The target was a DUF5655 domain-containing protein, possibly a single domain of it, from an unclassified member of the Deltaproteobacteria. Its binding site lay across several strands and an adjoining helical surface, and the binder was an 84-residue minibinder. The structures and binding effects described here are presumably sensible estimates, but they were computed and never measured.

Target sequence: MAKAQLIYYFKDYLNDEHYVLEQKIYKVEDLDKFPDGIKYSLILFDRKSKNKVLMDNHHPKSHHVHVGDKEFEYHFTNEPKLMQDFKKFVYQYMGVKL

Starting binder sequence: QRRRRSMFDRFVRAFRDYADEQRDFGPPSPETARRFLYLLYALFSGDRREIRDLLRRIANDDDDDVRRLARELLRILDADDDDQ

Here is the predicted structure of the unmutated complex.
């Protein structure tokens, strides 16, 4: 409980539940595993095609983005930029404007 | 206004979802509440006046936890304006 605080949470079903959107951002105290003091998971999932954009920083991989079958390192700066970048990836790779 | 109504609906949904999940973590610290406020700016326009107006409307919500959080964010916003 004292180890994490919720910075942001949102879940929605878009386009008649065609897409599942879930966004979670936590402040975390374990700086050895999470040097930026933040843990997050942001996903837009297409239930028909099974395609997705996922951004997370789980230990030990650290910050990365998944687009379909591919995975790329992500340069994290702060949570507002993270959310803007997620919107860009979602638009670029799935054509959905958040 | 179609844009204003859509933004309001999305803002209220995000605010309520956060308030619901936050119950499992206890009240947010002032630092955490400030970070949530700045995310709302990034997500919903970057316009301080517009966010302030939305928070004022939510500060009249029927849900006590939602009202308290909205009033806390307004206090942070007021303190920031005074310091700037």
């Amino acid at each position: 409980m004292a180890k994490a605080q919720l910075i942001y949470y949102f879940k929605d079903y878009l386009n008649d539940e065609h897409y599942v959107l879930e966004q979670k951002i936590y402040k975390v105290e374990d700086l050895d595993k999470f040097p930026d003091g933040i843990k997050y998971s942001l996903i837009l999932f297409d239930r028909k095609s099974k395609n997705k954009v996922l951004m997370d920083n789980h230990h030990p991989k650290s910050h990365h983005v998944h687009v379909g079958d591919k995975e790329f390192e992500y340069h994290f700066t702060n949570e507002p930029k993270l959310m803007q970048d997620f919107k860009k990836f979602v638009y670029q790779y799935m054509g959905v404007k958040l | 206004q179609r844009r204003r109504r859509s933004m309001f609906d999305r803002f209220v949904r995000a605010f309520r979802d956060y308030a619901d999940e936050q119950r499992d973590f206890g009240p947010p610290s002032p630092e955490t509440a400030r970070r949530f406020l700045y995310l709302l700016y990034a997500l919903f326009s970057g316009d301080r006046r517009e966010i302030r107006d939305l928070l004022r409307r939510i500060a009249n919500d029927d849900d006590d936890d939602v009202r308290r959080l909205a009033r806390e964010l307004l206090r942070i916003l007021d303190a920031d304006d005074d310091d700037q």

Initially, the binder's first helix lay along target Leu6 to Asp12. Its second helix ran from target Gln5 and Lys27, over Ile7 and Tyr8, to the helical residues Glu79, Pro80 and Met83. Each step changed the binder and was compared with the parent sequence, the best design up to that point.

The first step combined Glu21→Ala, Phe25→Val and Phe36→Ile, and the predicted effect was strongly negative. In the first helix, Glu21 had rested against target Leu6 and Tyr9, and Phe25 against Leu6 and Tyr26; in the second, Phe36 had met Tyr8. The variant had no reliable docking position, perhaps because all three side chains had shrunk.

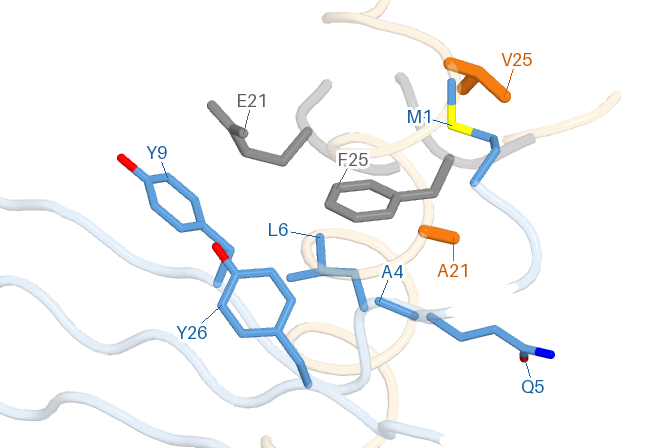
Phe25→Val and Glu21→Ala are overlaid on the parent's pose near target Leu6, Tyr9 and Tyr26, with old side chains gray, new ones orange and target residues blue. In every panel, a dashed line is a polar contact in that particular model; only those that persist from model to model count as bonds in the text.

Arg35→Lys with Phe44→Met, both in the second helix, ranked far lower. Arg35 had lain against target Ile7 and formed a salt bridge with Glu79, while Phe44 had no stable partner. Lysine keeps the charge but lacks arginine's broad, flat tip. With two changes and an uncertain binding position, the cause remained open.

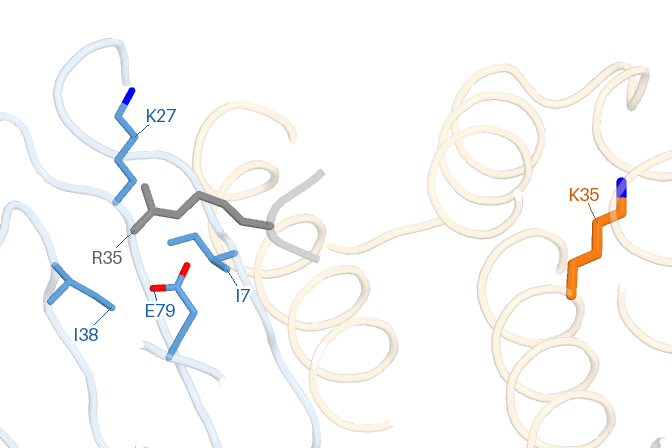
Arg35→Lys is overlaid on the parent's pose near target Ile7, Lys27 and Glu79.

Together, Asp17→Ile, Phe25→Ala and Phe36→Ile were expected to reduce affinity sharply. Asp17 had touched target Phe10, and the two phenylalanines had covered Leu6, Tyr26 and Tyr8. No convincing complex emerged, possibly because both rings were again missing.

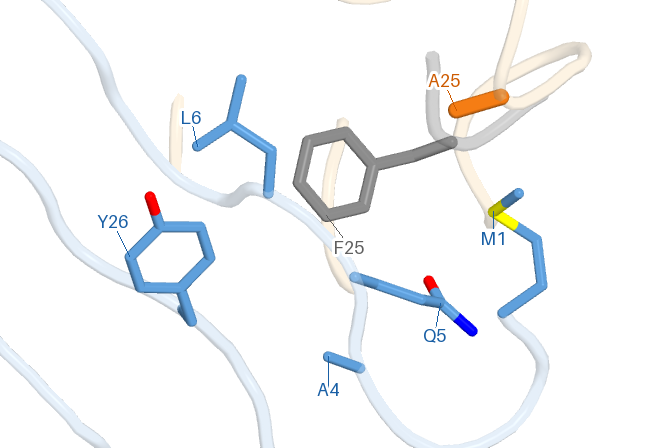
Phe25→Ala is superimposed on the parent's pose beside target Leu6 and Tyr26.

Phe36→Met on its own was predicted to be highly deleterious. Methionine is hydrophobic too, yet the binder could no longer be placed with confidence. This isolated change suggested that a rigid, flat ring was needed against target Tyr8, whether for the contact itself or to brace the binder's helices.

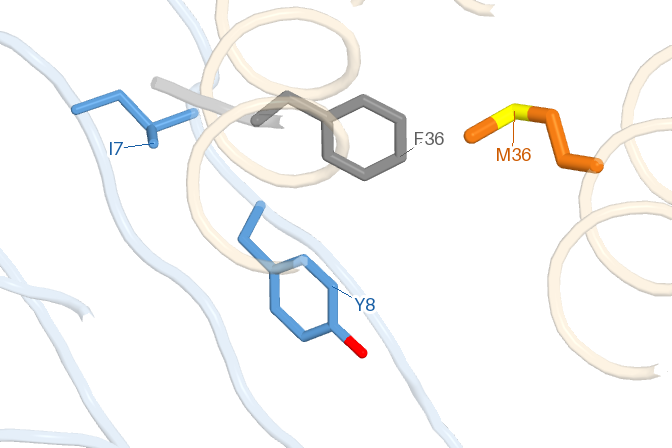
Phe36→Met is overlaid on the parent's pose next to target Ile7 and Tyr8.

The next step, Gln22→His with Leu43→Lys, ranked lower. Gln22 in the first helix had only grazed target Leu6, whereas Leu43 in the second had nestled against Tyr8 and Met83. A charge on that nonpolar patch could be costly, although the variant's placement was unreliable and neither change was tested alone.

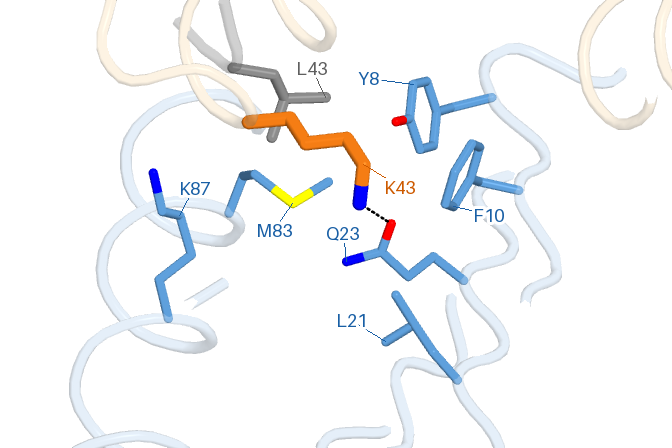
Leu43→Lys is shown with target Tyr8, Phe10, Met83 and Lys87.

For Ala42→Lys, the predicted effect was large and negative. The alanine's methyl group had sat against target Pro80, where the second helix approached the target's helical surface. A long, charged side chain probably did not fit there, though the variant gave no trustworthy arrangement to inspect.

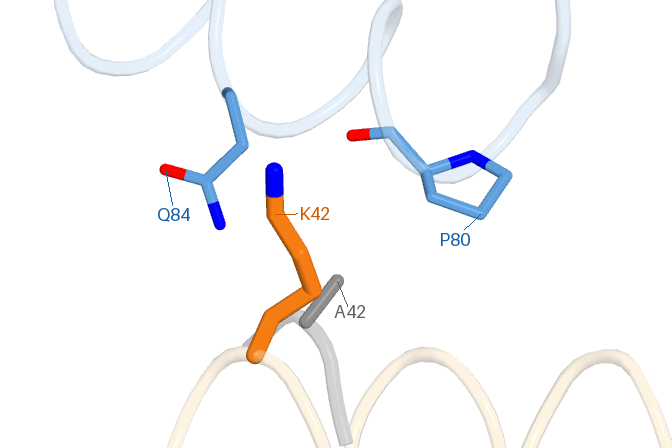
Ala42→Lys is superimposed on the parent's pose near target Pro80 and Gln84.

Pairing Thr32→Val with Phe36→Leu was expected to reduce affinity greatly. Thr32, early in the second helix, had hydrogen-bonded to target Gln5 and leaned on Gln5 and Ile7. Valine has a similar shape but no hydroxyl, and leucine removed the ring facing Tyr8. Either loss might explain why no clear binding mode remained.

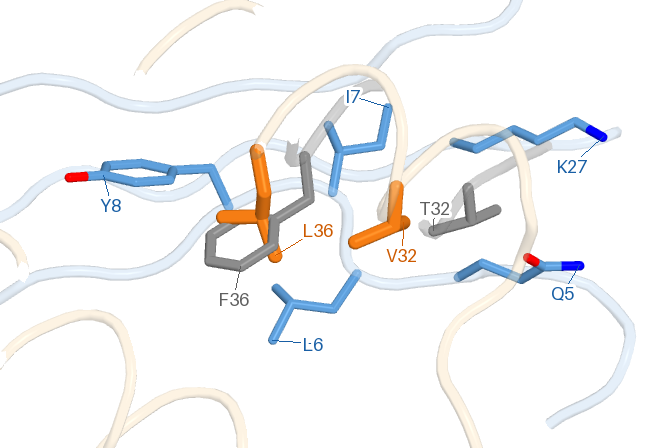
Thr32→Val and Phe36→Leu are overlaid on the parent's pose near target Gln5, Ile7 and Tyr8.

Leu39→Arg ranked far below the parent sequence. Leu39, midway along the second helix, had fitted among target Tyr8, Glu79 and Pro80. Despite the nearby acid, the arginine variant did not dock convincingly, which suggested a space too tight or too nonpolar for a bulky charged group.

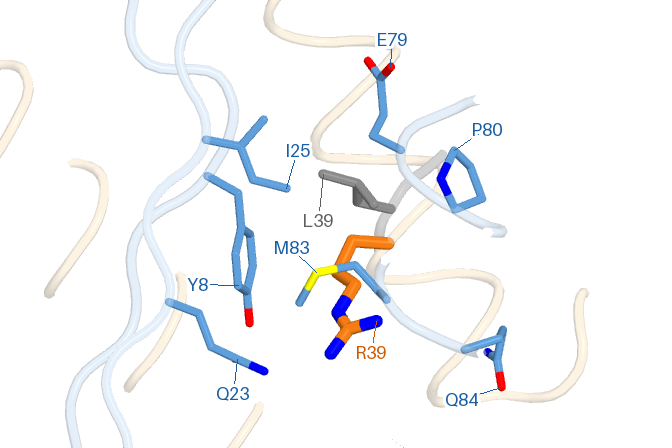
Leu39→Arg is placed on the parent's pose among target Tyr8, Glu79, Pro80 and Met83.

Glu21→Ser, Asp24→Arg and Phe36→Met were jointly predicted to be very deleterious. Serine shortened the side chain facing target Leu6 and Tyr9, while Asp24 in the first helix had made no lasting contact. The placement was again uncertain. Since Phe36→Met had been costly alone, this step said little about its companions.

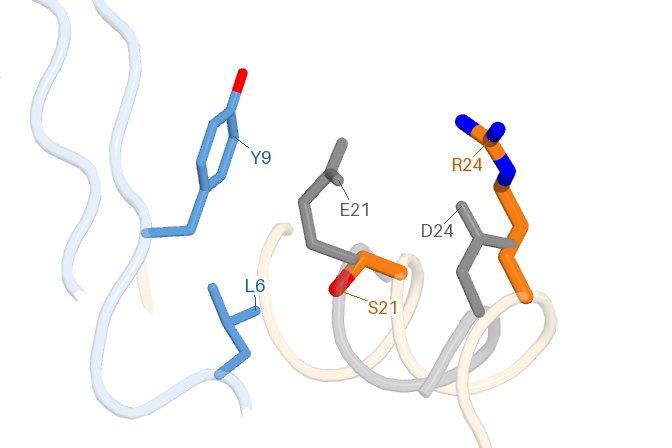
Glu21→Ser and Asp24→Arg are overlaid on the parent's pose with target Leu6 and Tyr9.

Ala14→Asn was expected to enhance affinity. In the first helix, Ala14 had touched only target Phe10. Asparagine kept that contact, reached Tyr8 and formed a hydrogen bond with it. A small amide plausibly suited this spot because tyrosine offers a polar partner amid aromatic surface. This variant became the parent sequence.

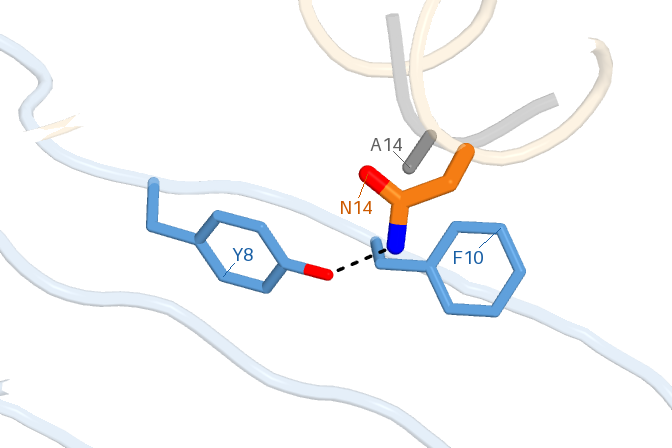
Ala14→Asn is shown beside target Tyr8 and Phe10.

Thr32→Asn came next and ranked much lower. Asparagine preserved the hydrogen bond to target Gln5 but rested on Lys27 instead of Ile7. In the first helix, Asp17 left target Phe10, Glu21 left Leu6, and Tyr18 lost its hydrogen bond to the Leu6 backbone. In this sequence, the change seemed to disturb how the whole binder sat.

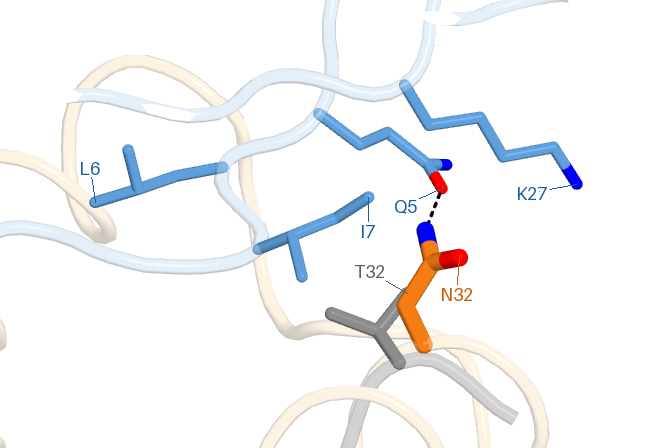
Thr32→Asn is shown with target Gln5, Ile7 and Lys27.

With Leu43→Phe, the predicted effect was negative. The ring kept target Met83, gave up Tyr8 and reached Lys87 and Leu98, while its backbone hydrogen-bonded to Lys87. Elsewhere, Ala42 gained target Met83 and Leu39 traded Pro80 for Ile25. However, Asp17 lost a hydrogen bond to the target's Lys11 backbone, Ser29 lost one to Gln5, and Arg35 approached the like-charged Lys27. Accommodating the ring apparently cost this sequence more than it gained.

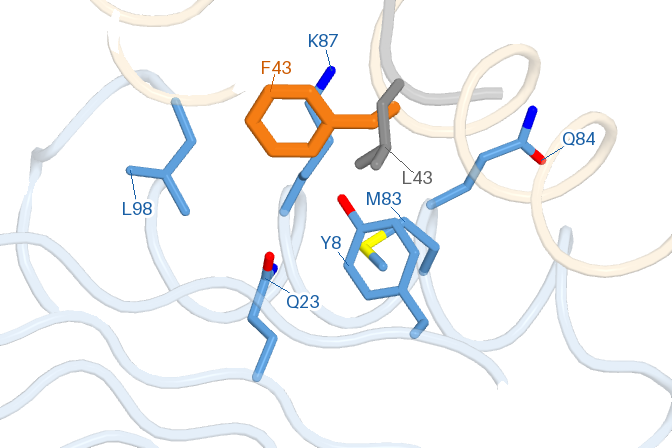
Leu43→Phe is shown among target Tyr8, Met83, Lys87 and Leu98.

Phe25→Val with Glu31→Gln was predicted to be strongly deleterious. Valine offered less surface to target Leu6 and Tyr26, and glutamine removed the charge behind the second helix's salt bridge to Lys27. No dependable complex was obtained, and the two effects could not be separated.

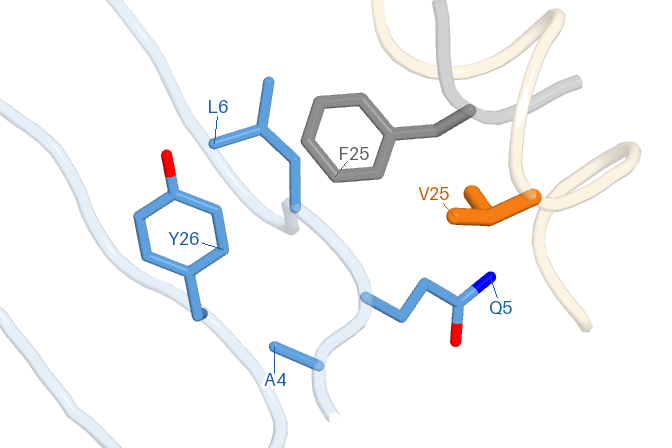
Phe25→Val is overlaid on the parent's pose near target Ala4, Leu6 and Tyr26.

Arg13→Gln was expected to reduce affinity. Arg13 in the first helix had formed a salt bridge with target Asp12, but the shorter, neutral glutamine found no consistent partner. Asp17 also lost its bond to the target's Lys11 backbone. New contacts from Phe25 to target Ala4 and from Thr32 to Gln5 apparently did not compensate.

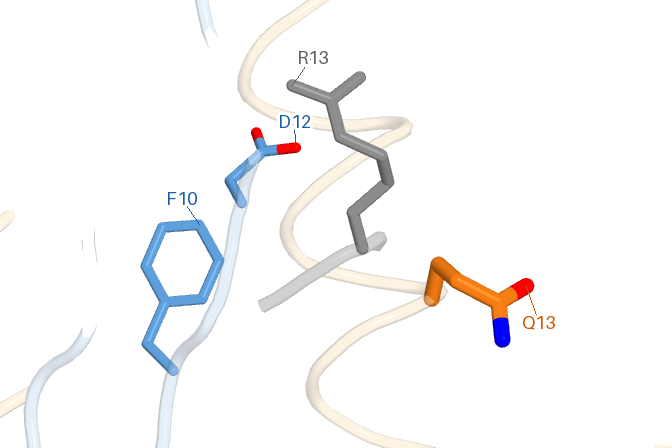
Arg13→Gln is shown near target Phe10 and Asp12.

A step combining Asp17→Ser, Leu43→Phe and Ala79→Glu ranked higher. Serine retained the aspartate's contacts with target Tyr9 and Phe10 and its hydrogen bond to the Lys11 backbone. Phe43 again left Tyr8 for Lys87 and Leu98, keeping Met83 and bonding to Lys87 through its backbone, but now also reached Phe10 and Gln23. The binder's Glu79, in its fourth helix, stayed off the interface.

Because Leu43→Phe alone had ranked lower, its value evidently depended on one or both companions. Perhaps the small, neutral serine let the ring settle without breaking the bond to target Lys11. All three changes were carried forward.

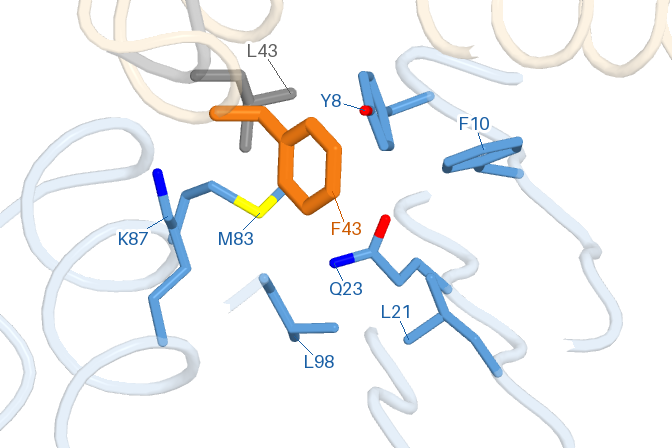
Leu43→Phe is shown with target Phe10, Gln23, Met83, Lys87 and Leu98.

Ser17→Glu with Ala42→Thr had a markedly negative predicted effect. Glutamate kept target Tyr9 but lost Phe10 and the Lys11 backbone bond. Threonine touched Pro80 and Gln84, without the alanine's Met83 contact or backbone hydrogen bond to Gln84. Binder Arg10 gained a salt bridge to target Asp12, but Asn14 lost its bond to Tyr8. Extra bulk at either position may have displaced the helices.

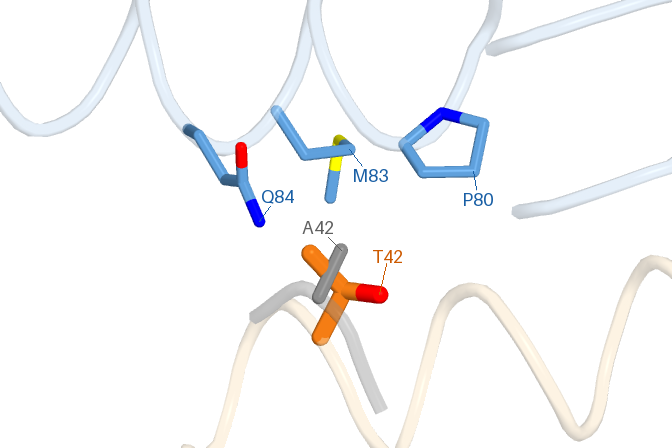
Ala42→Thr is shown beside target Pro80, Met83 and Gln84.

Phe15→Met together with Leu39→Ala was predicted to be beneficial. Position 15 in the first helix had no stable target contact before or after. Ala39 kept target Tyr8 and Met83 while releasing Ile25 and Glu79; meanwhile, Phe36 gained Ile7 and Leu40 gained Tyr8. The smaller side chain may have let its neighbours draw closer, although an internal effect of Met15 was also possible. Both changes entered the parent sequence.

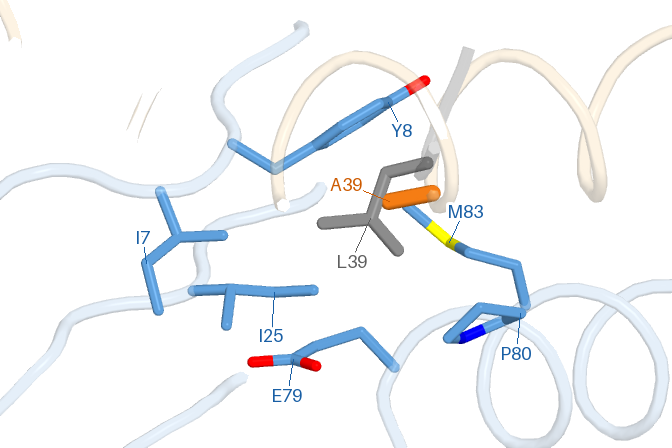
Leu39→Ala is shown among target Tyr8, Ile25, Glu79 and Met83.

Thr32→Asn, Tyr38→Ala and Arg57→Asp together ranked lower. Asn32 maintained the hydrogen bond to target Gln5 and added contact with Ile7. Position 38 in the second helix only brushed Pro80 either way, and position 57 in the third stayed off the interface. Binder Tyr18 and Gln22 lost hydrogen bonds to the target's Leu6 backbone, while Ser45 gained one to Lys87. These contacts did not single out a cause.

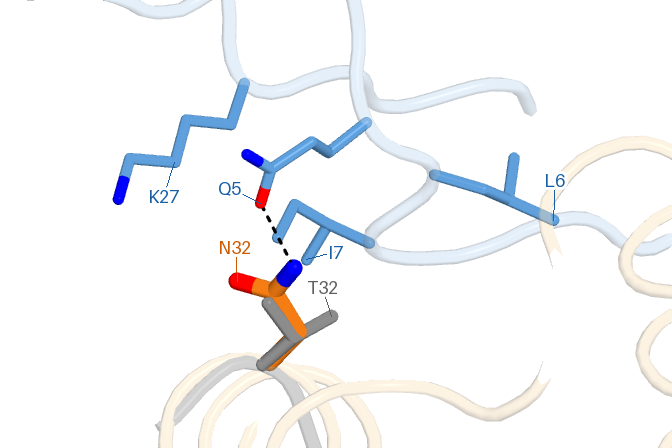
Thr32→Asn is drawn alongside target Gln5, Leu6 and Ile7.

Thr32→Asn with Leu40→Gln was expected to enhance affinity. Asn32 again bonded to target Gln5 and touched Ile7, while Gln40 in the second helix largely gave up the leucine's contact with Tyr8. Phe44 now reached target Phe10, and Arg13 lay against Asp12. The same Leu6 backbone bonds disappeared as in the previous step, so their loss could not explain the difference. Asparagine's value at 32 apparently depended on the surrounding sequence, and both changes were kept.

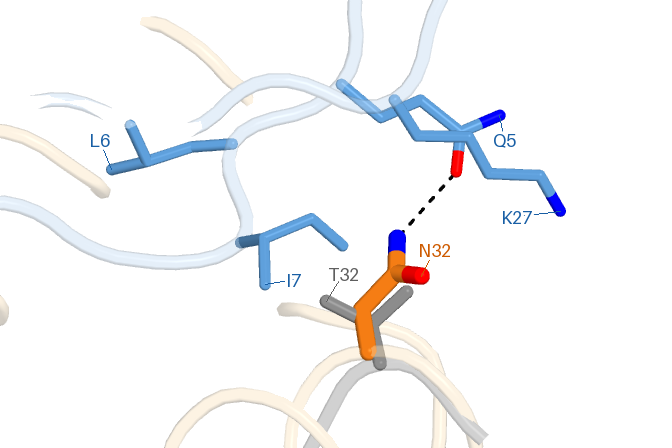
Thr32→Asn is shown near target Gln5, Ile7 and Lys27.

That variant was the best overall and ranked far higher than the start, with a confidently predicted interface. It carried Ala14→Asn, Phe15→Met, Asp17→Ser, Thr32→Asn, Leu39→Ala, Leu40→Gln, Leu43→Phe and Ala79→Glu.

Final binder sequence: QRRRRSMFDRFVRNMRSYADEQRDFGPPSPENARRFLYAQYAFFSGDRREIRDLLRRIANDDDDDVRRLARELLRILDEDDDDQ

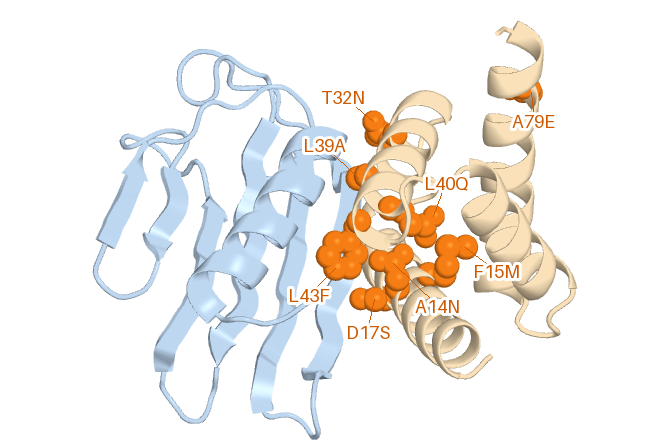
The final complex is shown with the target pale blue, the binder pale orange and side chains that differ from the start as orange spheres.

The predictions favored a binder that covered the target's strands with aromatic rings. The clearest case was Phe36 against target Tyr8, since every variant replacing it ranked far lower. Phe25 over Leu6 and Tyr26 also seemed worth keeping, though it was never changed alone, and Tyr18 lay on Leu6 and Tyr8 in the final design. Phe43 spanned target Phe10, Gln23, Met83, Lys87 and Leu98, but was favored only with accompanying changes.

Around these rings, the preferred design used short polar side chains: Asn14 for target Tyr8, Ser17 for the Lys11 backbone and, depending on context, Asn32 for Gln5. Arg13 supplied a positive charge for target Asp12, while Glu31 and Arg35 paired with target Lys27 and Glu79. Alanines at 39 and 42 suited the close approach to target Tyr8, Met83 and Pro80. The predictions argued against long charged side chains at those two positions, against neutralizing Arg13 and against giving up the ring at 36.